Shaping a nanobody against ClpS

The nanobody covers a mostly helical surface of the bacterial ATP-dependent Clp protease adapter protein ClpS, where hydrophobic side chains lie among acidic and other polar ones.

Target sequence: MYKVLMLNDDYTPMDFVVHILLKYFQKSEDEAVQIMLNVHQTGVGICGVYSFEIAETKVMQVIDDAKRNEHPLQCTLEKE

Starting nanobody: EVQLVESGGGLVQAGGSLRLSCVASGITVEDSVLAWYRQPPGNERDWVATIVEESTYYADSVKGRFTVSRDNAKNTLYLQMNSLEPEDTATYYCWDLFSKIWGQGTLVTVSS

All structures and outcomes here are computational predictions, and none has been checked by experiment. Numbering is sequential along each chain rather than by an antibody scheme. Mutations are always in the nanobody, and each design is built on and compared with the running best, initially the starting sequence.

Problem: What does Val52Ile do in CDR2?

Solution: It is expected to reduce affinity sharply. Valine rests against target Met14, Asp15 and Met36, whereas the isoleucine design has no reliable placement. Room for an extra methyl group may be limited here. Val52 stays.

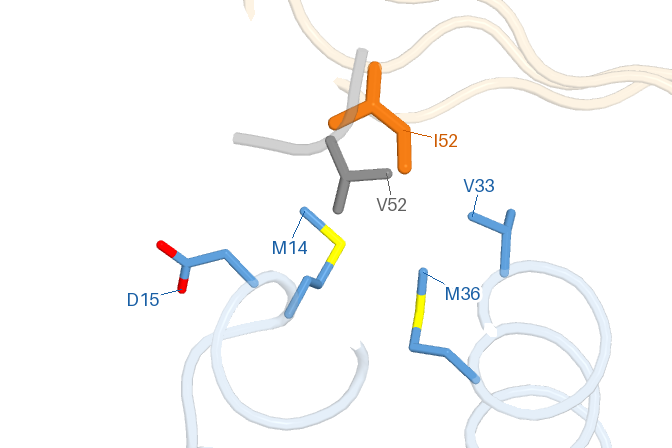
Val52Ile beside target Met14, Asp15, Val33 and Met36, with the old side chain gray, the new one orange and target residues blue. Here and below, any dashes link polar atoms that lie close in one sampled model; a bond that most other predictions lack is treated as absent in the text.

Problem: How does Lys100Arg fare in CDR3?

Solution: Reduced affinity is expected, so lysine remains. Lysine only grazes target Gln41, while arginine hydrogen-bonds to it, a gain that does not explain the result.

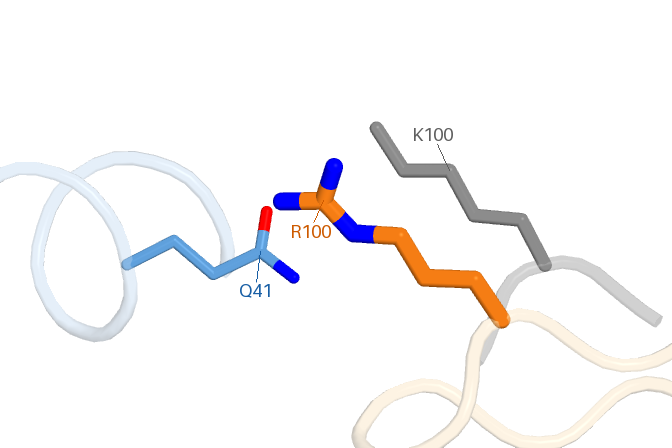
Lys100Arg near target Gln41.

Problem: What happens with Val52Tyr?

Solution: A large reduction in affinity is expected. Valine's contacts with target Met14, Asp15 and Met36 give way to an uncertain binding position, possibly because the ring is too bulky. Valine is retained.

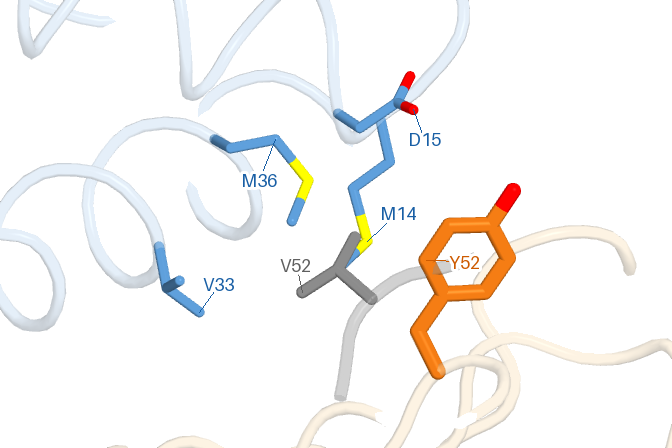
Val52Tyr with target Met14, Asp15, Val33 and Met36.

Problem: What is the effect of Leu97Pro in CDR3?

Solution: It is expected to enhance affinity and becomes the running best. Proline keeps leucine's contact with target Leu37 and adds a backbone hydrogen bond to target Gln41. Nanobody Phe98 trades target Met14 for Gln41, and nanobody Glu54 loses its backbone bond to target Asp15. Proline restricts the backbone and may hold the loop in a suitable shape.

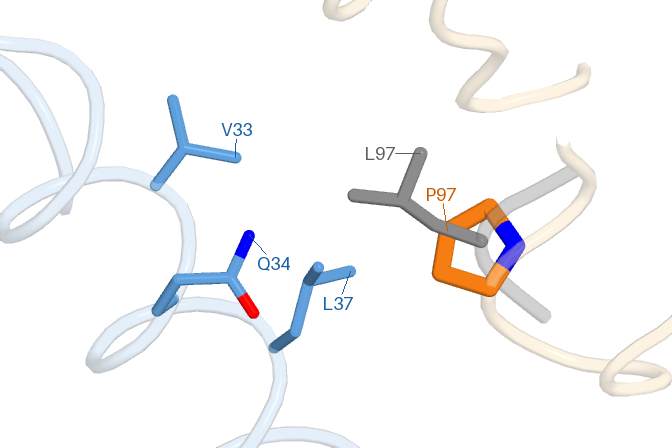
Leu97Pro beside target Val33, Gln34 and Leu37.

Problem: What does shortening a CDR2 acid with Glu53Asp do?

Solution: Predicted affinity is essentially unchanged, and Glu53 stays. Aspartate gives up packing against target Met14, but both acids hydrogen-bond to the backbone of target Met14 and Asp15, despite the latter's nearby negative charge. Those shared bonds may matter more than length.

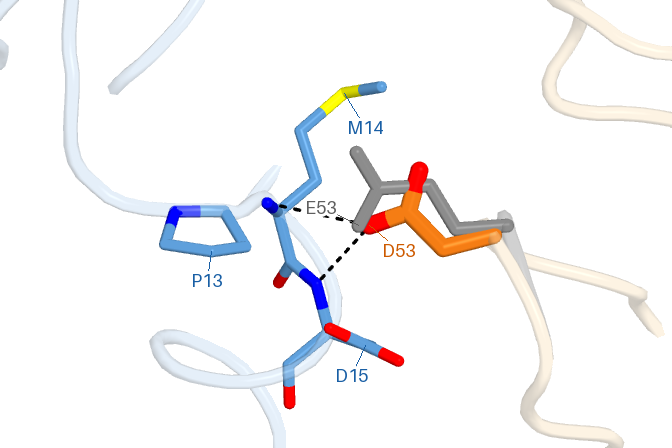
Glu53Asp next to target Pro13, Met14 and Asp15.

Problem: How does the interface respond to Ser55Glu in CDR2?

Solution: The mutation is expected to reduce affinity greatly and is discarded. Serine hydrogen-bonds to target Asp15, whereas glutamate merely lies against it, and nanobody Glu53 loses its bond to that residue's backbone. Replacing a hydrogen-bond donor with another acid probably adds repulsion.

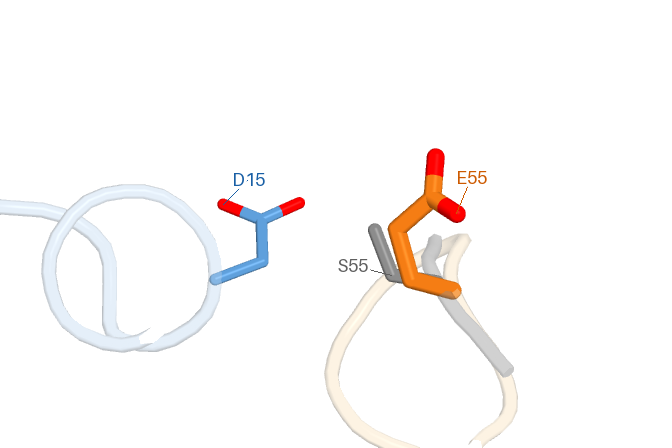
Ser55Glu beside target Asp15.

Problem: What comes of combining Val52Ile/Tyr57Ala/Phe98Asn?

Solution: Together they are expected to reduce affinity, and none is kept. Position 52 loses target Met36. Position 57, in CDR2, exchanges target Val18 and Glu29 for Asp30 while keeping Val33, and position 98 leaves target Leu37, His40 and Gln41 for Met14. The nanobody shifts, giving its framework Tyr37 and Trp47 new contacts but separating its Glu53 from target Met14. Losing the aromatic rings may be costly, though no single mutation can be blamed.

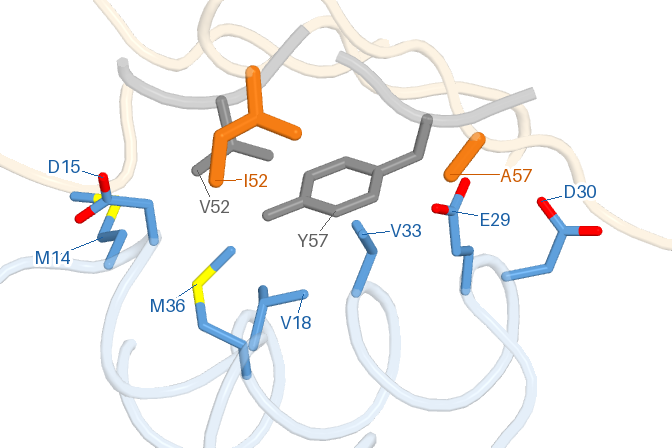
Val52Ile/Tyr57Ala among target Met14, Asp15, Val18, Glu29, Asp30, Val33 and Met36.

Problem: What does Pro97Ile do?

Solution: Expected affinity is much reduced, so proline stays. Proline touches target Leu37 and bonds through its backbone to Gln41. The isoleucine design cannot be placed dependably, leaving no new contacts to interpret.

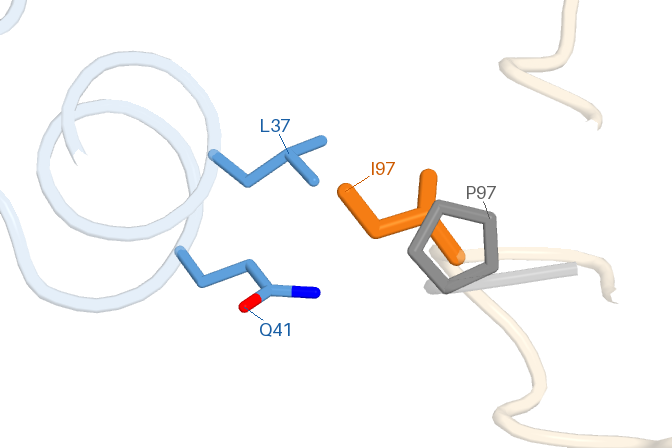
Pro97Ile laid onto the earlier design's pose, with target Leu37 and Gln41.

Problem: What about a flexible side chain there, with Pro97Met?

Solution: This is expected to reduce affinity steeply and is dropped. Methionine reaches target Met14, Leu37 and His40 but lacks the backbone bond to Gln41. Nanobody Phe98 swaps target Gln41 for Met14, and nanobody Glu53 loses its bond to the target Asp15 backbone. Wider packing apparently fails to repay the lost hydrogen bonds.

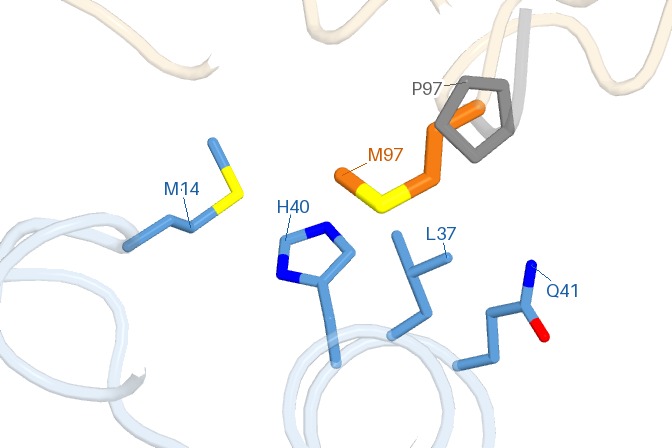
Pro97Met with target Met14, Leu37, His40 and Gln41, the old nanobody laid onto the new pose.

Problem: How does Glu53Tyr fare?

Solution: Greatly reduced affinity is expected, and Glu53 remains. Tyrosine lies against target Pro13, Met14 and Asp15 without the acid's hydrogen bonds to their backbone. The nanobody shifts, and its Val52 leaves target Met36. Those bonds seem worth more than relief from the neighboring like charge.

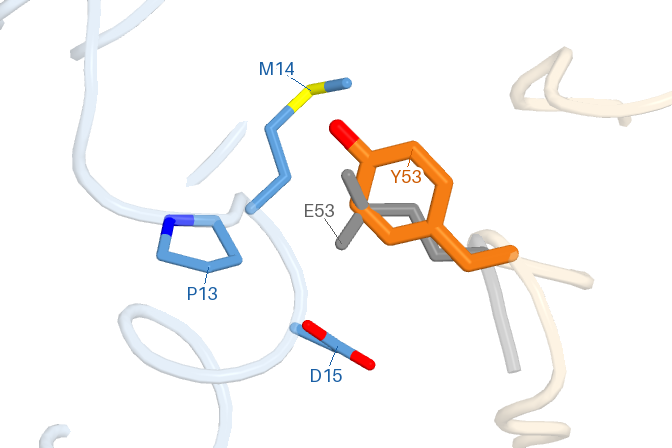
Glu53Tyr beside target Pro13, Met14 and Asp15.

Problem: What follows from Pro97Val?

Solution: It is expected to reduce affinity heavily, so proline is retained. Valine meets target Met14 and His40 in place of Leu37 and Gln41. The nanobody moves, its Tyr37 and Trp47 gaining contacts while its Val52 loses target Met14 and Asp15. Valine may not support the loop shape that proline allows.

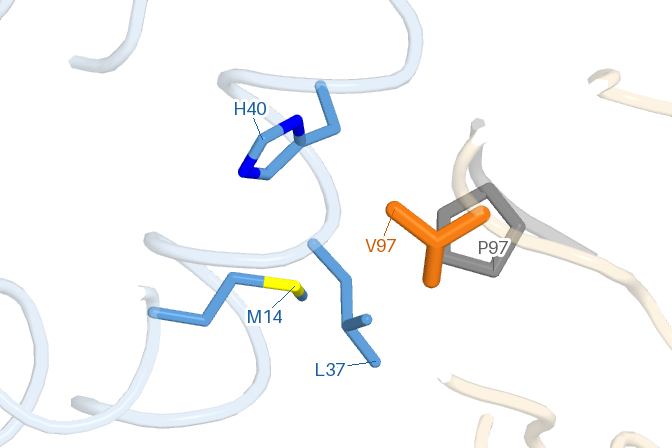
Pro97Val with target Met14, Leu37 and His40, the old nanobody laid onto the new pose.

Problem: What does Glu54Asn do in CDR2?

Solution: Enhanced affinity is expected, making this the running best. Glutamate scarcely meets target Asp15, whereas asparagine forms a backbone hydrogen bond to it. Removing a negative charge plausibly lets the loop settle closer to this acid.

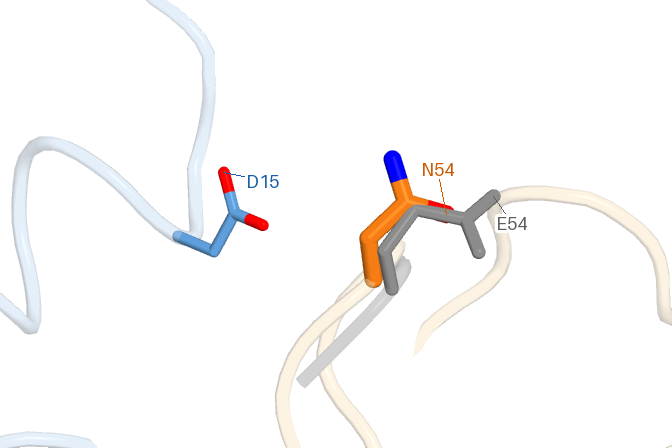
Glu54Asn near target Asp15.

Problem: What is the effect of adding a hydroxyl with Phe98Tyr?

Solution: It is expected to reduce affinity markedly, and Phe98 stays. In the running best, phenylalanine touches target Met14, Leu37, His40 and Gln41, while tyrosine keeps only His40. Contacts also rearrange around nanobody Val33, Trp47 and Val52. The hydroxyl may be hard to accommodate on this partly hydrophobic patch.

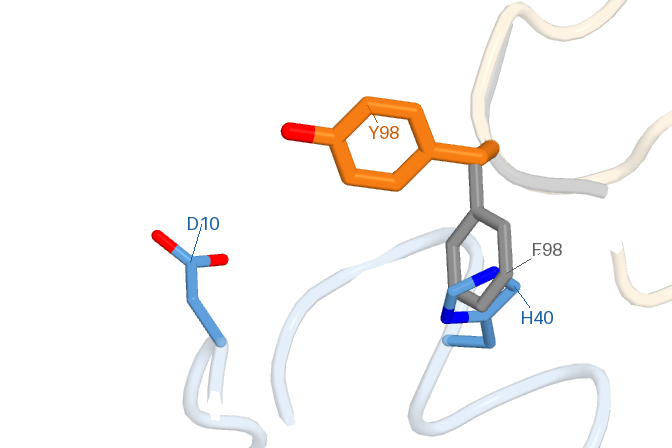
Phe98Tyr with target Asp10 and His40, the old nanobody laid onto the new pose.

Problem: How does Glu53Asp/Pro97Tyr/Lys100Asp compare?

Solution: The combination is expected to enhance affinity, and all three mutations enter the running best. Tyr97 gives up proline's backbone bond but lies against target Leu37, His40 and Gln41 and hydrogen-bonds to His40. Asp53 preserves the bonds to the target backbone, and position 100 has no stable contact before or after. Nanobody Trp95 gains target Leu37, while nanobody Val52 loses target Asp15, Val33 and Met36. Tyrosine's mix of packing and hydrogen bonding is a plausible contributor, but no design isolates it.

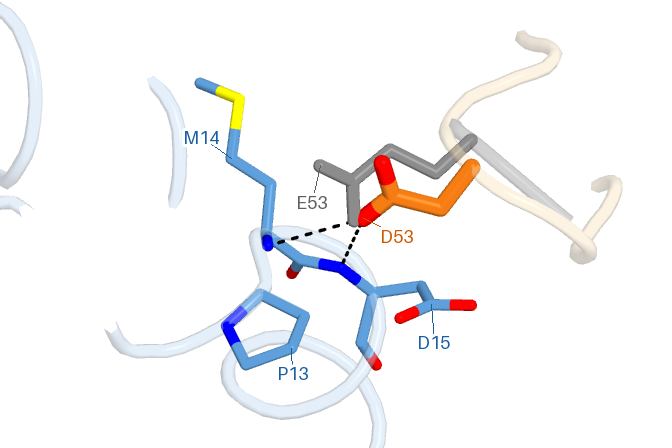
Glu53Asp with target Pro13, Met14 and Asp15.

Problem: What is the effect of removing a hydroxyl with Tyr57Phe?

Solution: Expected affinity is enhanced, and the mutation is kept. Phenylalanine retains target Val18, Glu29 and Val33 and adds Asp15, His19 and Leu22. Nanobody Val52 regains target Asp15, and nanobody Ser55 gains a hydrogen bond to target His19. Without the hydroxyl, the ring probably sits more snugly against the helices.

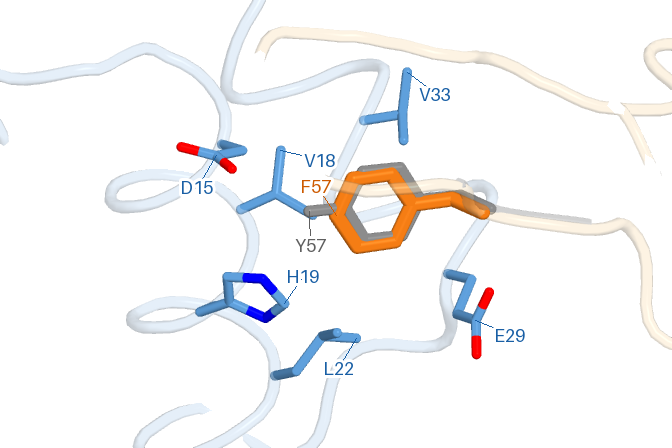
Tyr57Phe among target Asp15, Val18, His19, Leu22, Glu29 and Val33.

Problem: What does a positive charge bring, with Val52Arg?

Solution: A large reduction in affinity is expected, so valine stays. Valine touches target Asp15, whereas arginine, in a different binding pose, forms a salt bridge with target Asp9 and a hydrogen bond to the backbone of target Pro72. The long side chain may not fit the original arrangement.

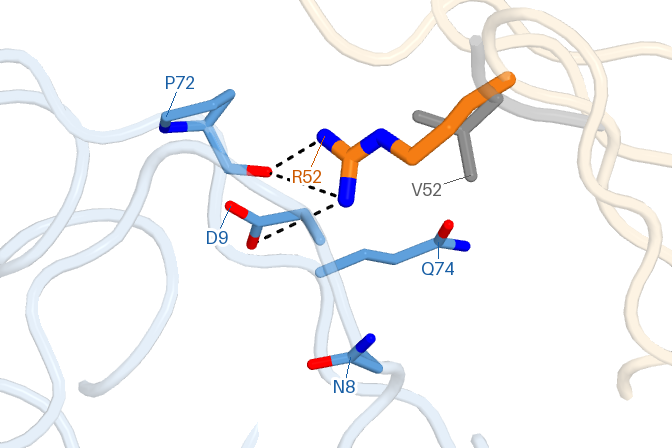
Val52Arg with target Asn8, Asp9, Pro72 and Gln74, the old nanobody laid onto the new pose.

The best design overall carries Glu53Asp/Glu54Asn/Tyr57Phe/Leu97Tyr/Lys100Asp relative to the start. Together these mutations are expected to enhance affinity greatly, and the interface is modelled with confidence.

Final nanobody: EVQLVESGGGLVQAGGSLRLSCVASGITVEDSVLAWYRQPPGNERDWVATIVDNSTFYADSVKGRFTVSRDNAKNTLYLQMNSLEPEDTATYYCWDYFSDIWGQGTLVTVSS

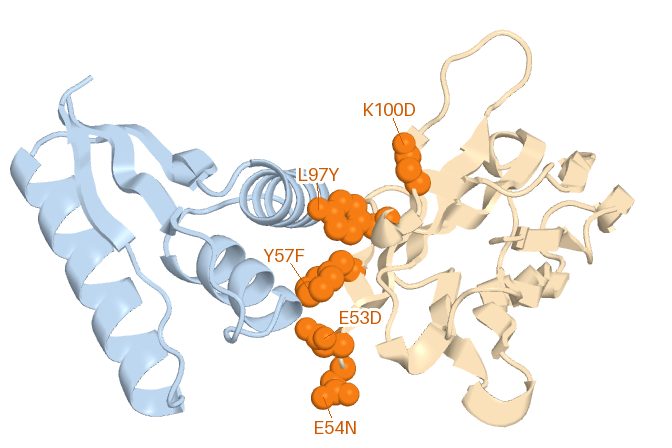
The final complex, with ClpS pale blue, the nanobody pale orange and side chains that differ from the start as orange spheres.

The predictions favor a CDR2 fitted closely around target Met14 and Asp15. That means a compact valine at 52, either acid at 53 to hydrogen-bond to the target backbone, a neutral asparagine at 54, and serine at 55 to bond with target Asp15 and His19. Phenylalanine suits position 57, against target Val18, Leu22 and Val33. Nearby, target Glu29 engages the backbone of nanobody Tyr58 and forms a salt bridge with framework Lys63, although neither position is varied.

In CDR3, the predictions favor rings facing target Leu37, His40 and Gln41: phenylalanine at 98 and, at 97, proline or tyrosine, the latter seen only alongside Asp53 and Asp100. They disfavor larger residues at 52, tyrosine at 53 or 98, glutamate at 54 or 55, open-chain hydrophobic residues at 97, and arginine at 100.